Interviewer: The target is a RiboL-PSP-HEPN domain-containing protein from Hyphomicrobiales, with this sequence: MSFEIEQRFGELEKLVQSASAKDLDEKTASYLCKLGSVLICGNLERCVEHLVLEKVGNSSHPRVANFLKGYFKSGRNYDCENIQQLMFRFDTEWGRNFEAFVTGNERVKVEVASCYAVRNSVAHGGGQSLGPTRLKQFYDATFTLVAELEKMLR

The starting minibinder is: MLTKEKLSDDKVKFSYKSGDNVLEFVFDIENKKPVYLNIKVGKDEFDISDFFDSFDDDGFISDVFGIFDGLDNGDNSAEKILKKVFN

Folding the sequences together gives this model.
């Protein structure tokens, strides 16, 4: 995994671990878990952007690379369905390889979708009770997803 | 526990404190951008400012405000949310 992506996941891991701290009060743990879910989604989006730009942006005309950067600022959810669509738009074989990964890893697909559901609920001033175990599951699923995407795009 | 404070004409601070634990968010009203989010859990302190540069939109700001005060987000623009905080 690239150094930049490793650094981002490293910072998130510290937060995820702190949400499980032994003497942490329930209300503070809940706030950390909600914040963690927001940051996990944002991290996934930036990692997808980074991997695509590294794969195609470095070999593209600078104006094409700038257009791709603009595309990633559009604020899309990067769940497995949307990443799969993106992969097919670049290359049918990328789309098929990612589809095969998702088919073999339904747990990852479900957890990423759940993470976005929590994030969207938080944005509307709500949010279900979220504990450190669920936050860890979101972290692990996005880590697995980004690691596989990096391997696929090498 | 949860407090809000106007630091200057341009900056507002939201702070949640519980014992040695701190969650603080500072927002620049004029530029509509986060300044920092300070997270302290016991002895651990986190610098997540790099994530702010990646989330330069109203969606992230609304998410953070939703966490700190359960603000009504029927219109999630940072400007509207801040008006509710200071009115």
């Amino acid at each position: 995994m690239s150094f930049e992506i490793e650094q981002r996941f490293g910072e998130l891991e510290k937060l995820v671990q702190s949400a499980s701290a032994k003497d942490l009060d329930e209300k503070t743990a809940s706030y950390l878990c909600k914040l963690g879910s927001v940051l996990i989604c944002g991290n996934l989006e930036r990692c997808v952007e980074h991997l695509v730009l590294e794969k195609v942006g470095n070999s593209s005309h600078p104006r094409v690379a700038n257009f791709l950067k603009g595309y990633f600022k559009s604020g899309r959810n990067y769940d497995c369905e949307n990443i799969q669509q993106l992969m097919f738009r670049f290359d049918t074989e990328w789309g098929r390889n990612f589809e095969a990964f998702v088919t073999g890893n339904e747990r990852v697909k479900v957890e990423v979708a759940s993470c976005y559901a929590v994030r969207n609920s938080v944005a509307h001033g709500g949010g279900q009770s979220l504990g450190p175990t669920r936050l860890k599951q979101f972290y692990d699923a996005t880590f697995t997803l980004v690691a596989e995407l990096e391997k696929m795009l090498r | 526990m949860l407090t809000k404070e106007k630091l200057s004409d341009d900056k507002v601070k939201f702070s949640y404190k519980s014992g040695d634990n701190v969650l603080e968010f500072v927002f620049d009203i004029e530029n509509k951008k986060p300044v920092y989010l300070n997270i302290k859990v016991g002895k651990d302190e986190f610098d997540i400012s790099d994530f702010f540069d990646s989330f330069d939109d109203d969606g992230f700001i609304s998410d953070v405000f939703g966490i700190f005060d359960g603000l009504d987000n029927g219109d999630n623009s940072a400007e509207k949310i801040l008006k509710k905080v200071f009115n």

Designer: Every structure and binding outcome here is a computed prediction, not a measurement.

Interviewer: The first trial is D63E. In the binder's helix, D63 touches target V38 and forms a salt bridge with target R119. What happens?

Designer: The substitution is predicted to strengthen binding and becomes the running best. E63 lies against target V38, R119 and A123, though without the salt bridge in this model. Its extra methylene probably helps it reach across the patch.

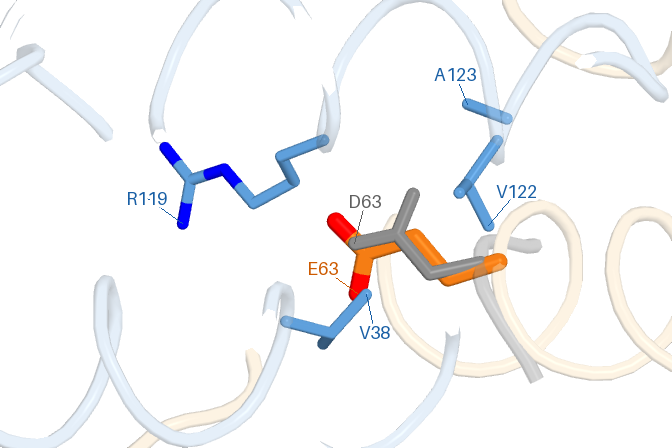
D63E beside target V38, R119, V122 and A123, with the old side chain gray, the new one orange and target residues blue. Only one of the repeated predictions is pictured each time, with dashes for its possible hydrogen bonds; the discussion ignores those that don't recur across predictions.

Interviewer: What about E63T, replacing the glutamate that meets target V38, R119 and A123?

Designer: It is a far poorer predicted binder, so E63 stays. T63 touches target V38 and V122 but not R119. Threonine may lack the reach and charge that suit that arginine.

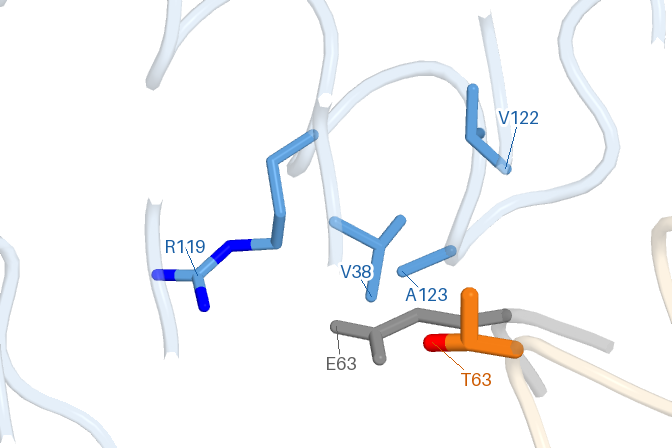
E63T with target V38, R119, V122 and A123.

Interviewer: And E63L, at the same patch?

Designer: That is expected to reduce affinity sharply and is dropped. No reliable pose emerges, so I can only infer that hydrophobic bulk cannot replace the acid.

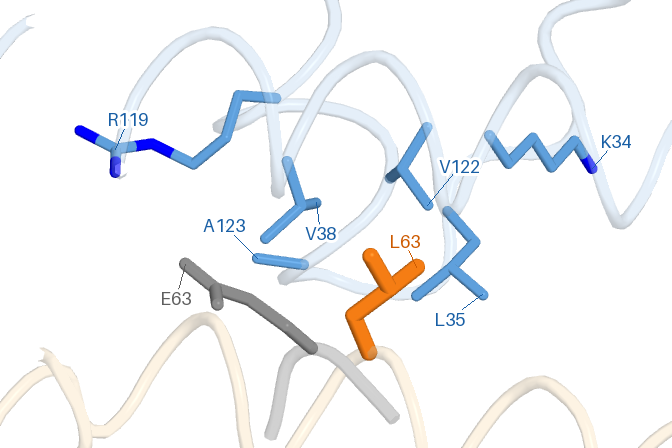
E63L with target K34, L35, V38, R119, V122 and A123.

Interviewer: F46M changes a binder strand residue resting on target K14, L15 and S18. How does it fare?

Designer: It is superior by the score and joins the running best. M46 keeps only target K14 here, so the contacts don't explain the gain. A flexible side chain may simply fit more easily than a ring.

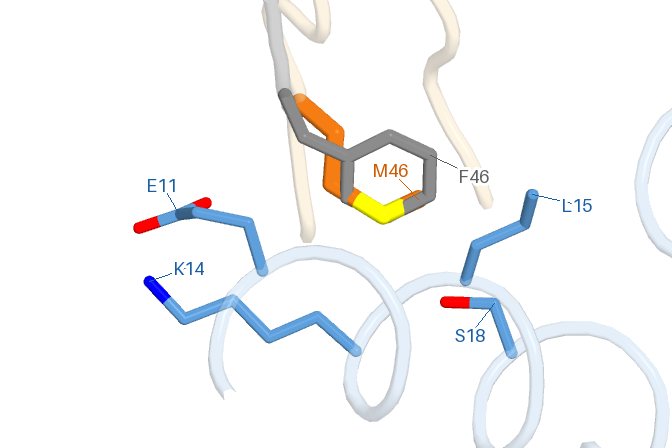
F46M near target E11, K14, L15 and S18.

Interviewer: Binder E63 now just grazes target V38, R119 and A123. What does E63A do?

Designer: It is predicted to weaken binding greatly, and glutamate remains. Alanine sits against the same residues, which suggests that touching them is not enough without the long acidic side chain.

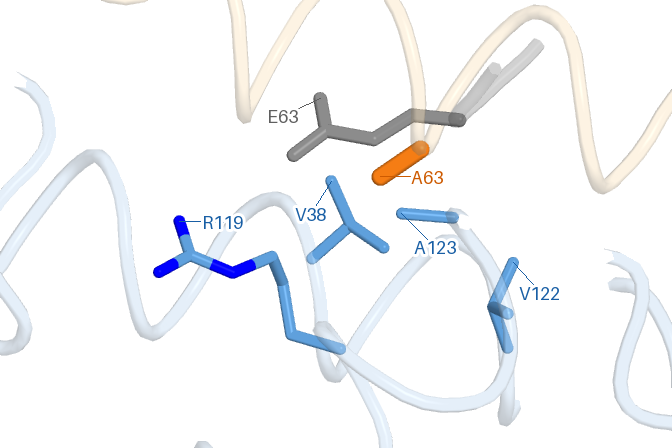
E63A with target V38, R119, V122 and A123.

Interviewer: N21P/L37Q alters two binder strands. N21 hydrogen-bonds to target D25 and touches T28, while L37 meets target L35. What is the result?

Designer: The pair is far inferior by the score and is discarded. Its placement on the target is uncertain. Proline could disturb the strand, and glutamine could spoil a hydrophobic contact, but their effects can't be separated.

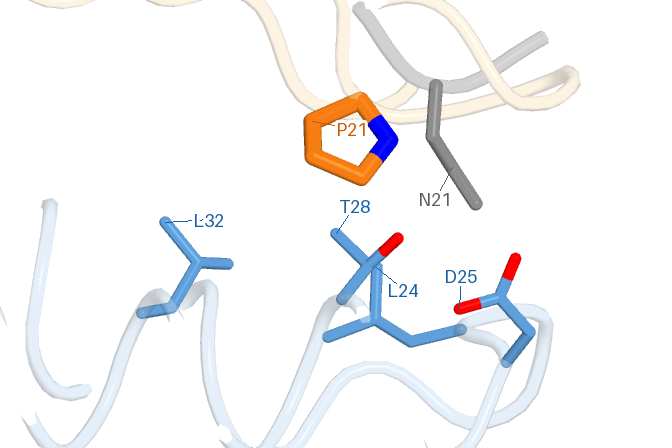
N21P near target L24, D25, T28 and L32.

Interviewer: In the binder's helix, F68 leans on target Y31. How about F68Y?

Designer: Expected affinity falls steeply, so F68 is retained. The new tyrosine only brushes target Y31, perhaps because its hydroxyl is hard to accommodate there.

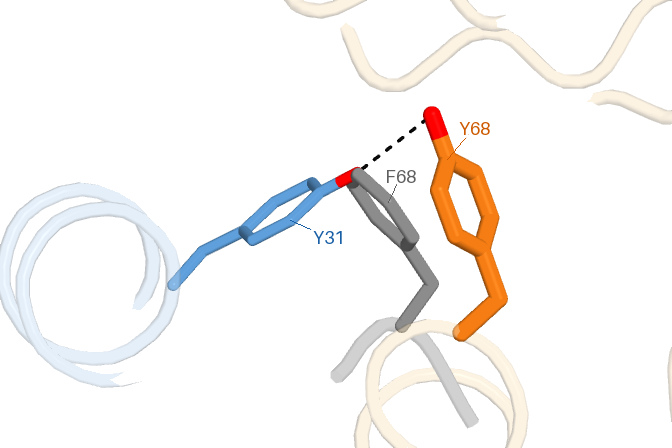
F68Y beside target Y31.

Interviewer: Binder loop residue S54 hydrogen-bonds to target R8 and touches L39 and G42. What comes of S54G?

Designer: It gives a better predicted binder, the new running best. The G54 backbone hydrogen-bonds to target R46. Binder F51 gains a backbone hydrogen bond to target R8 and contact with L39, and binder F55 meets target G42, while binder D53 loses its links to both arginines. Glycine's flexibility probably lets the loop resettle.

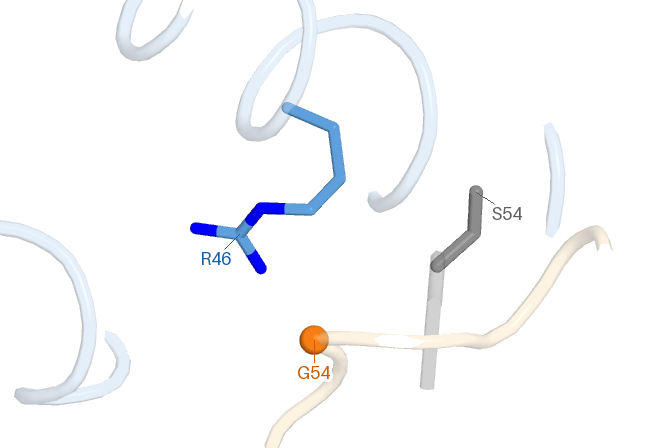
S54G near target R46, with the old binder laid onto the new pose.

Interviewer: F68L returns to the binder ring against target Y31. How does leucine compare?

Designer: It is much inferior by the score and isn't kept. L68 makes no lasting target contact, and binder Y16 also loses target Y31. Taken with the tyrosine result, this suggests a preference for a nonpolar aromatic ring.

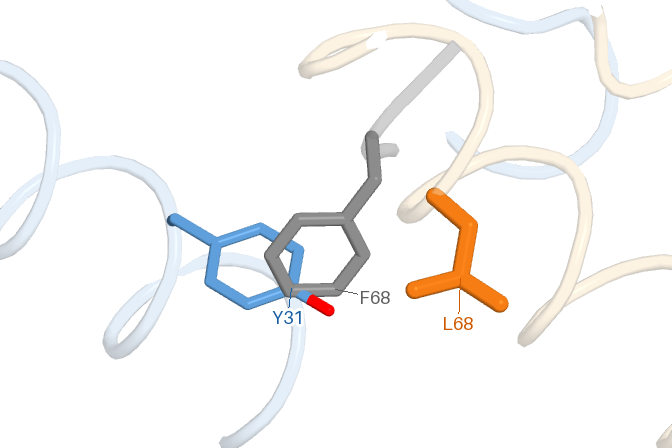
F68L beside target Y31.

Interviewer: I67, in the binder's helix, nestles among target Y31, K34, L35 and V122. What does I67T bring?

Designer: A large predicted weakening of binding, so isoleucine stays. T67 retains target K34 and L35, and its backbone hydrogen-bonds to K34, but it loses Y31 and V122. The smaller, polar residue probably fills this mostly hydrophobic space poorly.

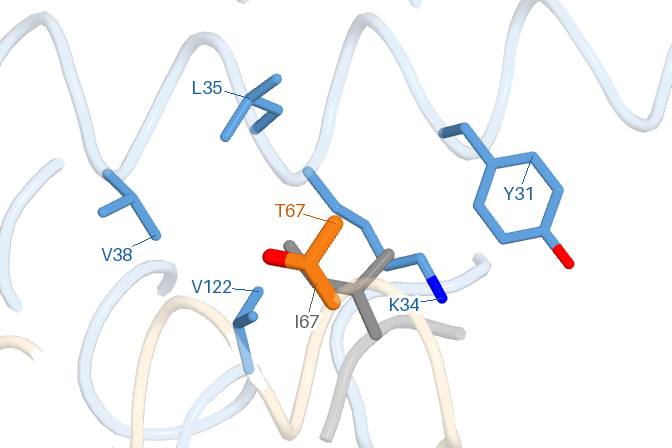
I67T among target Y31, K34, L35, V38 and V122.

Interviewer: Binder loop residue F51 lies against target R8, E11, L12, L39 and N43, with its backbone bonded to R8. What about F51Q?

Designer: That is a much poorer predicted binder, and F51 is kept. There is no dependable pose to inspect, but the ring likely anchors the loop in a way glutamine cannot.

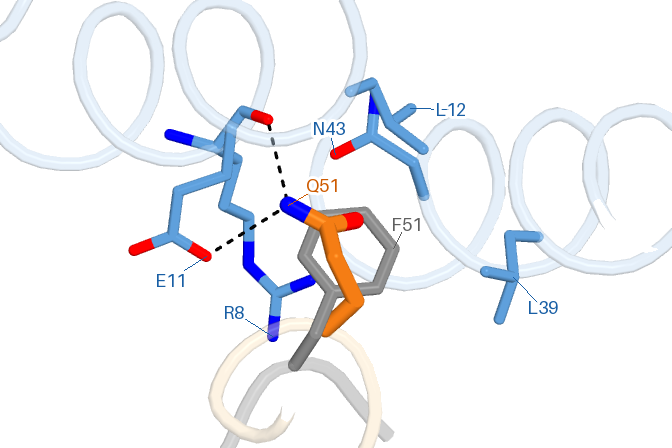
F51Q with target R8, E11, L12, L39 and N43.

Interviewer: D57N/G59E changes two binder helix residues, neither in steady contact with the target. What happens?

Designer: Together they are expected to enhance affinity, and both carry forward. N57 still has no stable contact, while E59 lightly touches target G75 and R119. An acid near that arginine might help, as might replacing glycine in a helix, but neither substitution can be credited alone.

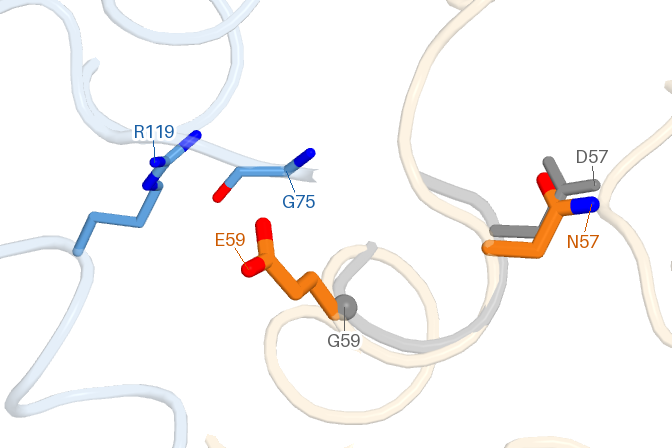
D57N/G59E with target G75 and R119.

Interviewer: Nearby in that helix, binder S62 skims target V122 and A123. How does S62E do?

Designer: It is predicted to weaken binding substantially, so serine remains. E62 rests on target A123, which doesn't explain the loss. A larger, charged residue may be awkward beside binder E59 and E63.

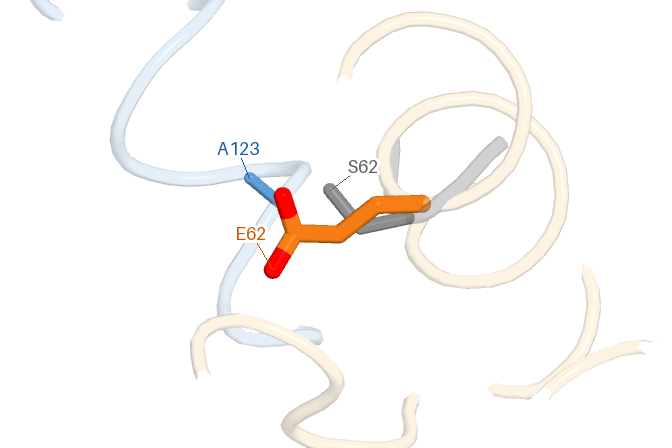
S62E beside target A123.

Interviewer: Binder loop residue D50 has no consistent target contact. What follows from D50Q?

Designer: It is inferior by the score and is set aside. Q50 grazes target R8 and E11, while binder F51 loses its hydrogen bond to target R8 and its contact with L39. Binder F55 also loses target R46. The aspartate may support the loop's arrangement indirectly.

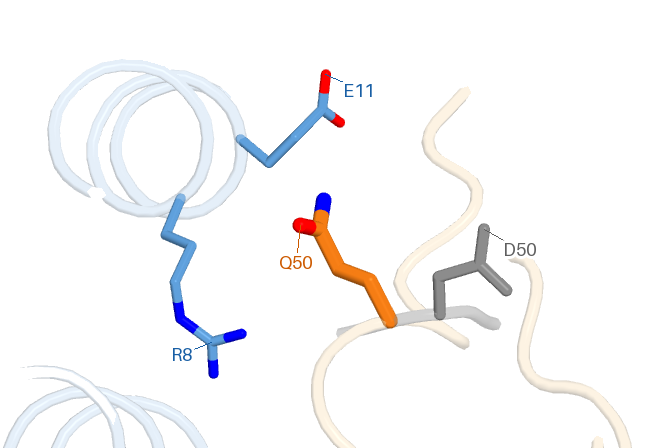
D50Q near target R8 and E11.

Interviewer: And V22K/E63A? Binder strand residue V22 has no steady target partner. Binder E63 now touches target V38, R119, V122 and A123, with a salt bridge to R119.

Designer: The pair is expected to reduce affinity greatly, leaving the running best unchanged. K22 finds no steady partner either, and A63 loses the salt bridge and target V122. E63A was costly by itself earlier, so it could account for this result. The effect of V22K is unresolved.

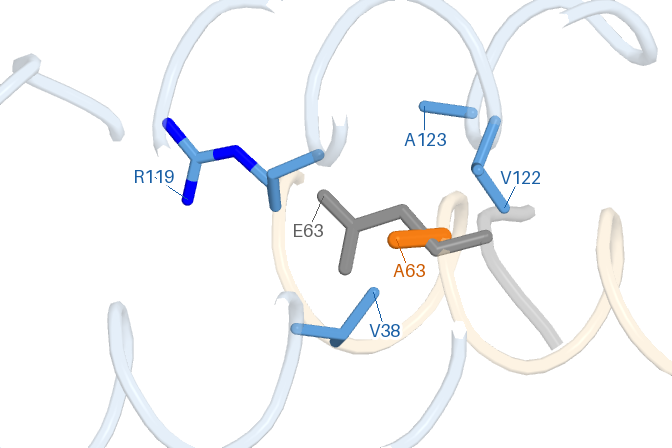
E63A alongside target V38, R119, V122 and A123.

Interviewer: Which design is best overall?

Designer: The one carrying F46M/S54G/D57N/G59E/D63E, a far better predicted binder than the start, with a confidently modelled interface: MLTKEKLSDDKVKFSYKSGDNVLEFVFDIENKKPVYLNIKVGKDEMDISDFFDGFDNDEFISEVFGIFDGLDNGDNSAEKILKKVFN

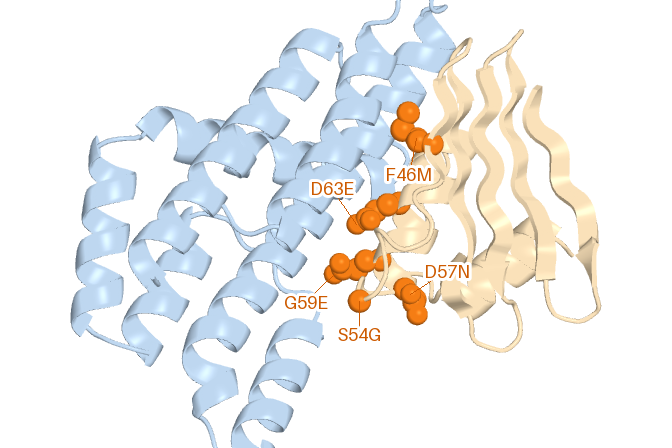
The whole final complex, with the target pale blue, the binder pale orange and side chains that differ from the start as orange spheres.

Interviewer: What does this target want from a binder?

Designer: The predictions favor hydrophobic anchors: phenylalanine at binder position 51 against target L12 and L39, isoleucine at 67 among target Y31, L35 and V122, and phenylalanine at 68 on target Y31. Beside target R119, they favor a long acid at binder position 63, where glutamate outranks aspartate, threonine, leucine and alanine.

Elsewhere in the binder, they prefer methionine at 46, glycine at 54 and the N57/E59 pair. Binder Y16, S18 and residues 71 to 74 add modelled hydrogen bonds, though no trial tests them.

The predictions argue against making anchors 51 and 67 smaller and polar, adding a hydroxyl or removing the ring at 68, and introducing S62E, D50Q or the N21P/L37Q pair.